Student: What is the starting design, and how does it sit on its target?

The target, a GDSL-like lipase/acylhydrolase family protein from Micrococcaceae: MHVHTRNIRLFSVGSRTLTGVGDARGLGWLGRVLAKTHAPDLVIESYPLVFPDETTEQLSERWEPEVLPRLAQQETENRMIIAVPHDPIVTMGSSARARLHLANILDRAAQHNLSTFVVGPTPAQDQETNAHLAQLNAAYQDVAERRGVTYIDALTDLVNHQNFNEDVMINDGLPGQSAYGLIAWLVLNRGWFEWLGIADPSIHG

The starting antibody Fv: VH: EVQLVESGGGLVKPGGSLRLSCAASGYTVNDYGVHWVRQAPGKGLEWIGYINHLYGSEHYNEKFKTRFTISVDKAKNSAYLQMNSLRAEDTAVYYCTRKDLETKQFAYWGQGTLVTVSS VL: DIQMTQSPSSLSASVGDRVTITCRASEDINNRLAWYQQKPGKVPKLLIYDASKLHTGVPSRFSGTGSGTDYTLTISSLQPEDVATYFCQQYRSLPLTFGQGTKLEIK

Structure prediction before any mutation:
């Protein structure tokens, strides 16, 4: 019987893609990421705290009242995933305001000793929207990187990806199983295990 | 249970306008694509377009793009088809429909509402 | 736009017959094809998706085959309740397009 278990209380906020909306299996990308996350004596308790139809501004006002009462005390690590909200009507607004809201979230999270992990916007179906998302993605990435926060670019390699775009088209703009799998792959391979400080189980044979 | 109910069909003169409604129940209409499909009497099916309001995703068959507009009212859990500059060839039964998550195909159809464009 | 052409336009067959209906796309649709049944006075009903997968509740006498541009709906043993118009529909690209339909009747 081991005496010390590494316990993580993992909060996830932001985009509805965290809930697996559009995925017949209900996993989304987060479910697929967690299913591949294991290490000796590691226990992760997942707390998805997603509000439908939420903008980055609304998230900046809501996340603390939702997350802070649920923080573990003592030896449990508190960690937070931020999937930037997907709100096409509102994200057509000022990118300067959106980057300010993300900066405030990250600075407040640091004050609470929350280690954070940010997943950027995923591609939309419309090219004009994707051009705006590219500017927003660059702004969010800059905000996170200046703070030493891991940022996953979920746009650049997917915006012209044939299988991603077909899956989103078939699902009326929502990711399906294929699109969620591609997002999960990016998360797993571009900083997830490093952020948790564990080895990638798939390379240990 | 997912249900869709169309209303607002009727007789309208050429050049007129009409707004069709699609009341959704059993799910939140804002979260999924709402499609409109029409069927002229004795003819096949013709896709008009869709909107997925949450994701800002919409697409129209070019044939209708200048005259027809799809919208969503989240508060009423309803979608609408605004039809302008109507012509006799727009006479059809109009369906709202939604895709099934497993098959990704049109598995939920309303009963249809008849639009007749005649002088 | 991808055009869908069905053959034949109408068909009469006897109960118990094997019936085939074909659908040709103007370009490769990579099995992104659905079949619908529309009985007189009713709304369309999904039968087959992804060219060959049977929708829940559809009788096993219905099947779909094909690839690329050529697809076939088969009814292995025609039943009286199968009197309907059958439509194929591609979902490879927008706009979504339907075949013109095949009207199936009993002799």

Tutor: The structures are models, and every effect on binding is a computational judgment drawn from how a structure predictor rates the interface. H: and L: mark the antibody's heavy and light chains, each numbered sequentially, and residues without a prefix are the target's.

The Fv gathers around D172. H:K99 forms a salt bridge with it, H:H35 hydrogen-bonds to it, H:Y50 rests against it and H:N52 bonds to its backbone. On one side, H:D31 pairs with R16 and H:K74 with D53. On the other, L:R32 and L:R92 pair with E166, while L:Y91 and L:L94 cover I170 and M169. Each candidate is compared with the parent, the best design so far.

Student: What happens with H:Y50R, H:L54S and H:L101F?

Tutor: The candidate ranks worse. H:R50 keeps the tyrosine's contacts with Q125 and D172. H:S54 trades leucine's packing against R16 and D53 for a hydrogen bond to R16, and H:F101 lies against A24 instead of G22. Lost packing at H:54 may matter, but the mutations cannot be separated.

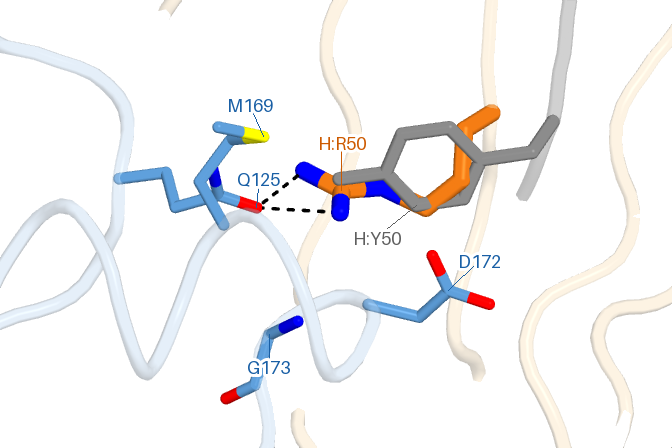
H:Y50R near Q125 and D172, with the old side chain gray, the new one orange and target residues blue. The close-ups each come from a single predicted structure, whose polar contacts are dashed; the text counts only contacts that most of the models share.

Student: And H:N52S with H:Q105A?

Tutor: This pair is favored by the calculation and becomes the parent. H:S52 bonds to Q125 instead of the D172 backbone, and the pose shifts. H:H53 now makes a backbone hydrogen bond with D172 and leans on L174, while H:L54 leaves R16 for H86. H:105 has no lasting contact before or after. The smaller serine may let CDR-H2 settle differently, though the alanine could contribute indirectly.

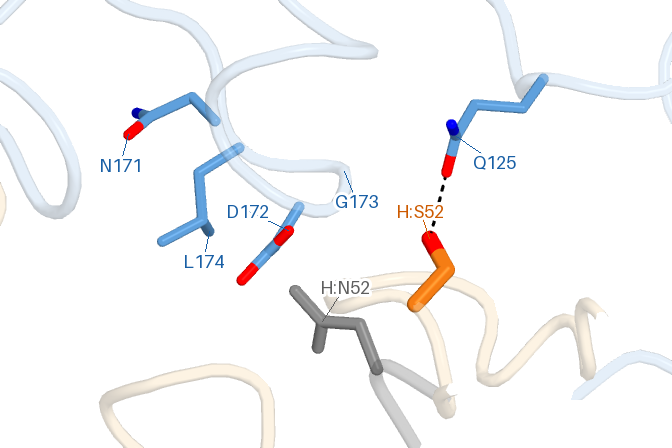
H:N52S beside Q125, D172 and L174.

Student: How do H:S52R, H:H53V and H:L54S fare?

Tutor: The predicted effect is negative. In a shifted pose, H:R52 lies against D172 and L174, which H:V53 no longer holds. H:S54 bonds to R16 and D53 in place of packing against H86 and L174. H:Y55 also loses T122, A124 and L133, so the new polar bonds apparently do not repay the loop's lost fit.

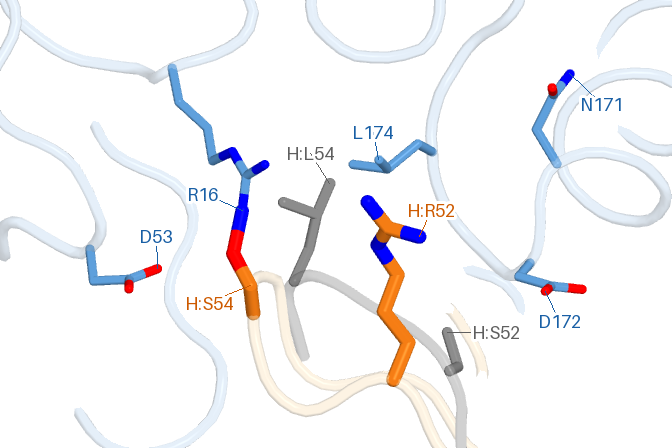
H:L54S and H:S52R near R16, D53, D172 and L174, with the old binder laid onto the new pose.

Student: What about H:H35E, H:H53F and H:K99H?

Tutor: They rank far worse, and the Fv adopts a different pose. All three old residues touch D172, and none of the replacements keeps a stable target contact. Removing lysine's positive charge while adding a glutamate plausibly makes the site inhospitable to an aspartate.

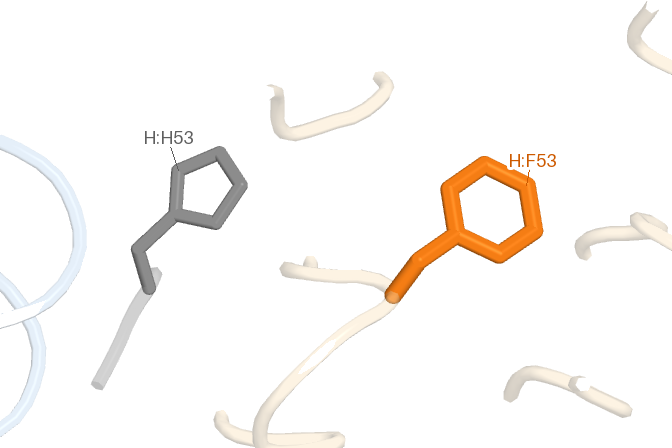
H:H53F, with the old binder laid onto the new pose and no target residue close enough to draw.

Student: Suppose we take H:V29I, L:R32Y and L:L96F.

Tutor: That is expected to be a stronger binder, and all three carry forward. In the parent, L:R32 has already lost its E166 salt bridge and only grazes I170. L:Y32 hydrogen-bonds to E166 and lies against I170, a good match for a ring with a polar tip. L:F96 just reaches M169, and H:29 stays off the target. Elsewhere, H:S52 takes over from H:H53 in bonding to the D172 backbone. The tyrosine is the most visible explanation, but it is not tested alone.

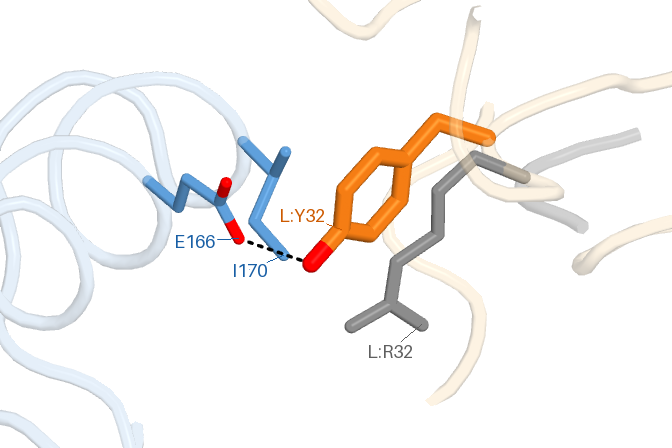
L:R32Y next to E166 and I170.

Student: What comes of H:S52K, H:L101P and L:Y32R?

Tutor: The calculation strongly disfavors them. H:K52 gains a salt bridge with D126 but gives up the D172 backbone bond. H:P101 loses leucine's light contacts around V21 and L174, and L:R32 loses the E166 bond and most of the I170 packing. The new charge pair seems a poor exchange for those close fits.

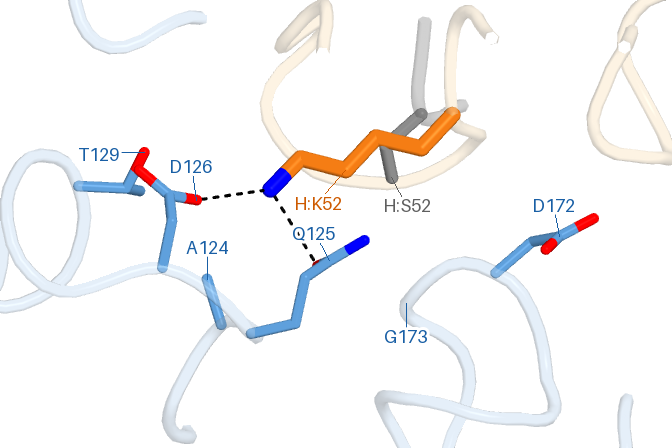
H:S52K among Q125, D126 and D172.

Student: And H:D31L by itself?

Tutor: It ranks worse. H:D31 lies against R16 and bonds to it through its backbone, whereas leucine only brushes R16 and L174. The bonds from H:H53 to R16 and from H:S52 to D172 also disappear. An acidic side chain probably suits the arginine better and helps position the neighboring loop.

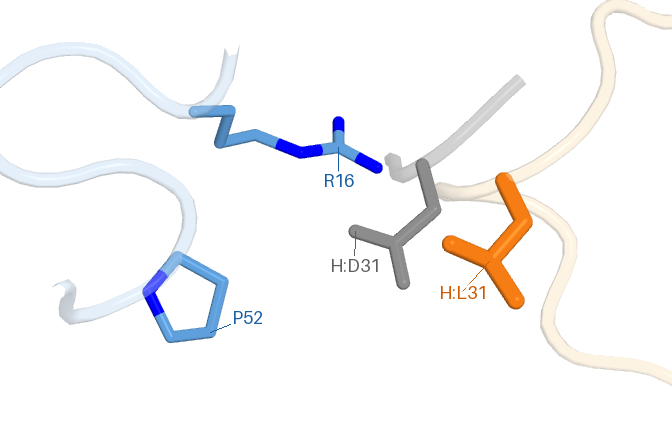
H:D31L beside R16 and P52.

Student: How about H:D31E, H:Y50G and L:N30W?

Tutor: The predicted effect is strongly negative. The model cannot place this Fv reliably, so there are no new contacts to read. Glycine removes the side chain that engages Q125 and D172, a plausible cause. However, the longer acid near R16 or the bulky tryptophan near E166 could also be responsible.

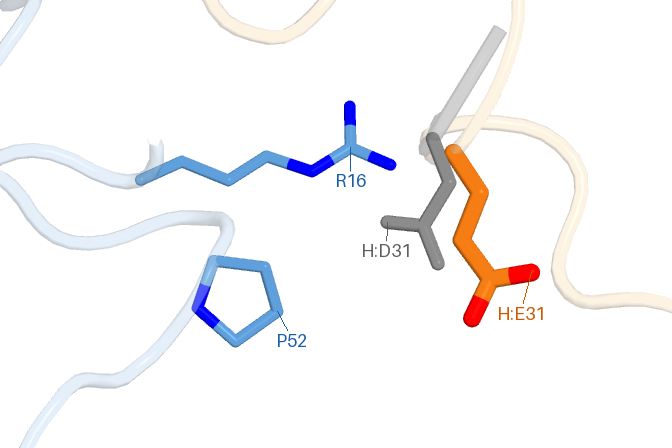
H:D31E near R16 and P52, with the variant laid onto the earlier design's pose.

Student: What do H:N30T, H:S52N and L:Y32R do?

Tutor: They rank far worse. H:T30 loses asparagine's hydrogen bond to D53, and L:R32 again barely reaches I170. H:N52 keeps the D172 backbone bond, but the pose shifts, with H:L54 back against R16 and H:Y55 against L174. That resembles the starting arrangement, hinting that the size of H:52 influences how the loop sits.

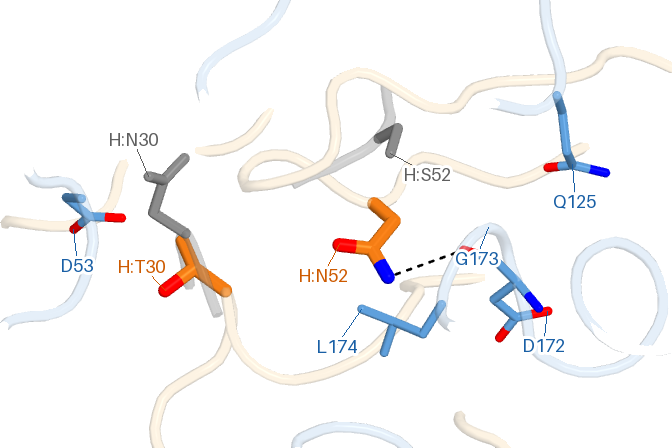
H:S52N and H:N30T, with D53, Q125, D172 and L174.

Student: What is the effect of H:G33A?

Tutor: The predicted effect is neutral, and the parent stays. The added methyl turns a glancing contact with D172 into packing. Nearby bonds are exchanged, with H:H53 replacing H:S52 on the D172 backbone. There seems to be room for a methyl, but no net benefit.

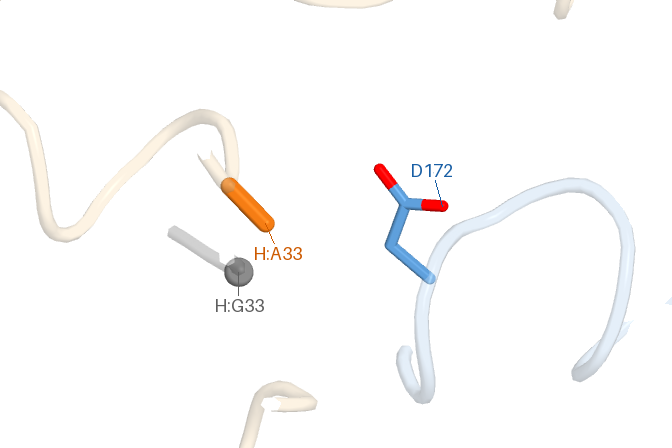
H:G33A beside D172.

Student: And H:G33R at the same position?

Tutor: It is expected to be a much weaker binder, and no dependable pose emerges. Arginine might look like a natural partner for D172, but H:H35, H:Y50 and H:K99 already surround that residue. A site that accepts glycine or alanine probably lacks space for so long a side chain.

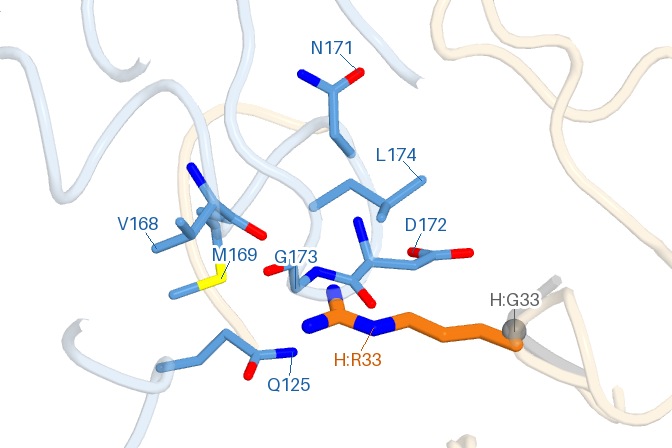
H:G33R near N171, D172 and G173, with the variant laid onto the earlier design's pose.

Student: What does H:L54I do?

Tutor: It ranks better and becomes the parent. Isoleucine keeps leucine's contacts with H86 and G173 and adds L174. The two are equal in size and both hydrophobic, so branching closer to the backbone likely fits this patch better. Here the gain belongs to a single mutation.

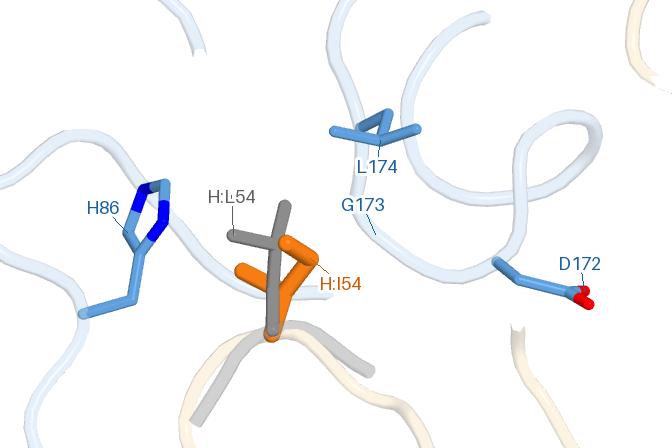
H:L54I among H86, G173 and L174.

Student: What about H:Y55S?

Tutor: The calculation strongly disfavors it, and the Fv's placement becomes uncertain. H:Y55 nestles among H86, A124, T129 and L133, bonds to the T122 backbone, and makes a backbone-to-backbone bond with I89. Serine keeps a hydroxyl but has neither the ring's surface nor its reach, which suggests that the tyrosine is an anchor.

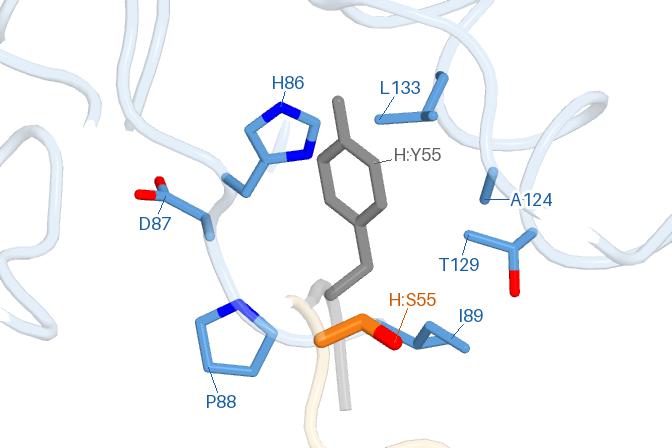
H:Y55S with H86, I89, A124, T129 and L133.

Student: And H:Y55E with H:S57A and H:L101V?

Tutor: This candidate ranks far worse. Of the tyrosine's partners, H:E55 retains only A124. H:A57 loses faint contacts with Q125, D126 and T129, and H:V101 loses similarly faint ones with V21, N171 and L174. Given the serine result, the missing ring is the likeliest cause, and a charge is a poor match for a partly hydrophobic pocket.

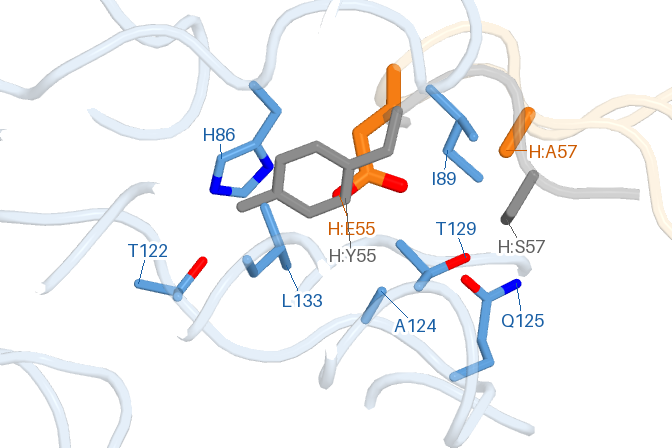
H:Y55E and H:S57A near H86, A124, Q125 and T129.

Student: How do H:N30D, H:S52N and H:I54L compare?

Tutor: Their predicted effect is strongly negative. H:D30 loses the bond to D53, perhaps because the two acids repel. H:N52 still bonds to the D172 backbone, but the pose shifts. H:L54 lies against R16 and D53 instead of H86, G173 and L174, and H:H53 lets go of R16 and L174. CDR-H2 again drifts toward its starting arrangement.

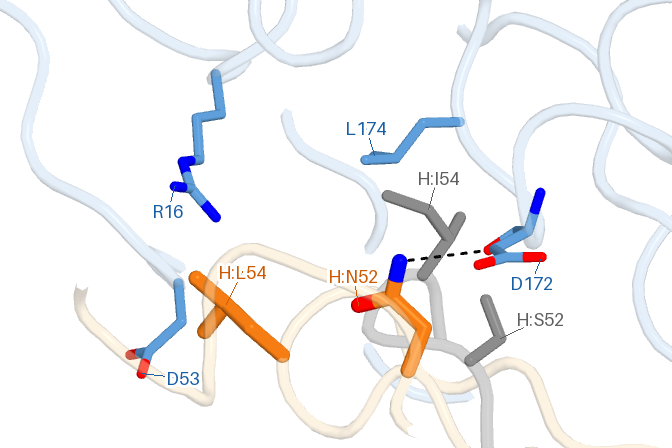
H:I54L and H:S52N near R16, D53, D172 and L174, with the old binder laid onto the new pose.

Student: What happens with H:S52N, H:Y55N and H:K104R?

Tutor: A much weaker binder is expected. H:N52 keeps its D172 bond and adds one to Q125. H:N55, however, preserves only the backbone bond with I89, which needs no particular side chain. H:R104 still lies along I170 and N171 but loses lysine's hydrogen bond to N171. The emptied tyrosine pocket is again the main suspect.

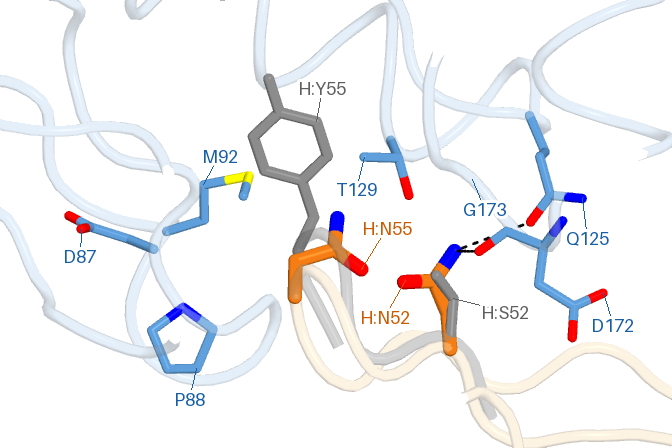
H:Y55N and H:S52N with P88, Q125, T129 and D172.

Student: And H:N30R with H:K104R?

Tutor: The pair is heavily disfavored by the calculation. H:R30 replaces the hydrogen bond to D53 with packing and a salt bridge, while H:R104 again loses the bond to N171. That lost bond may matter, but the contacts do not readily explain so large a drop.

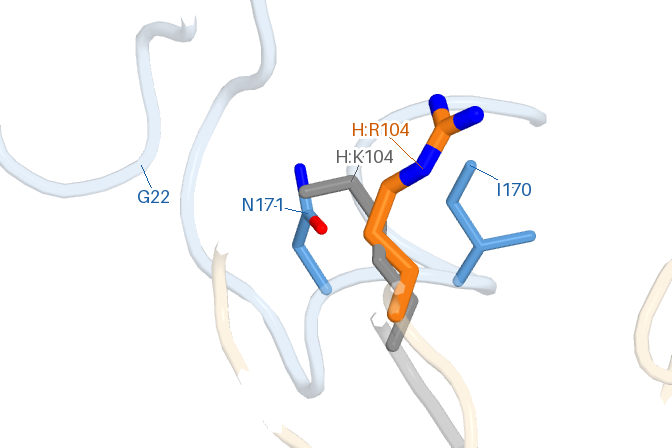
H:K104R beside G22, I170 and N171.

Student: Which design comes out best overall?

Tutor: The one carrying H:V29I, H:N52S, H:L54I, H:Q105A, L:R32Y and L:L96F. It ranks far better than the start, and its interface is predicted with confidence.

Its sequence: VH: EVQLVESGGGLVKPGGSLRLSCAASGYTINDYGVHWVRQAPGKGLEWIGYISHIYGSEHYNEKFKTRFTISVDKAKNSAYLQMNSLRAEDTAVYYCTRKDLETKAFAYWGQGTLVTVSS VL: DIQMTQSPSSLSASVGDRVTITCRASEDINNYLAWYQQKPGKVPKLLIYDASKLHTGVPSRFSGTGSGTDYTLTISSLQPEDVATYFCQQYRSLPFTFGQGTKLEIK

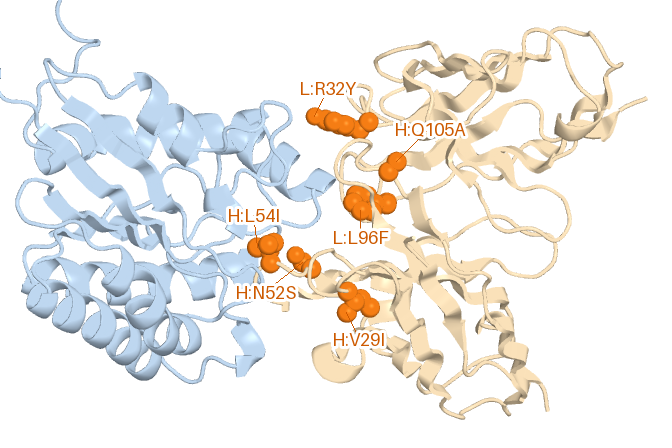
The whole final complex, with the target pale blue, the binder pale orange and side chains that differ from the start as orange spheres.

Student: So what does this target want from a binder?

Tutor: The predictions favor enclosing D172 with a positive charge at H:K99, a hydrogen-bonding partner at H:H35 and a ring at H:Y50. Close by, they favor small residues: serine at H:52, and glycine or alanine at H:33. The clearest evidence from single mutations points to tyrosine at H:55 for the pocket of H86, A124, T129 and L133, isoleucine at H:54 against H86, G173 and L174, and aspartate over leucine at H:31 beside R16.

Around the edge, the favored design places H:N30 and H:K74 at D53, H:K104 at N171, L:R92 at E166, L:L94 over M169, and the rings of L:Y32 and L:Y91 over I170. Support for these is less direct, since they are either changed only in groups or never changed.

The predictions argue against crowding H:33 or H:52, removing the ring at H:55, and stripping D172 of its partners. They also warn against adding arginine or lysine merely because an acid is near, since candidates that gain such a salt bridge at H:30 or H:52 still rank far worse.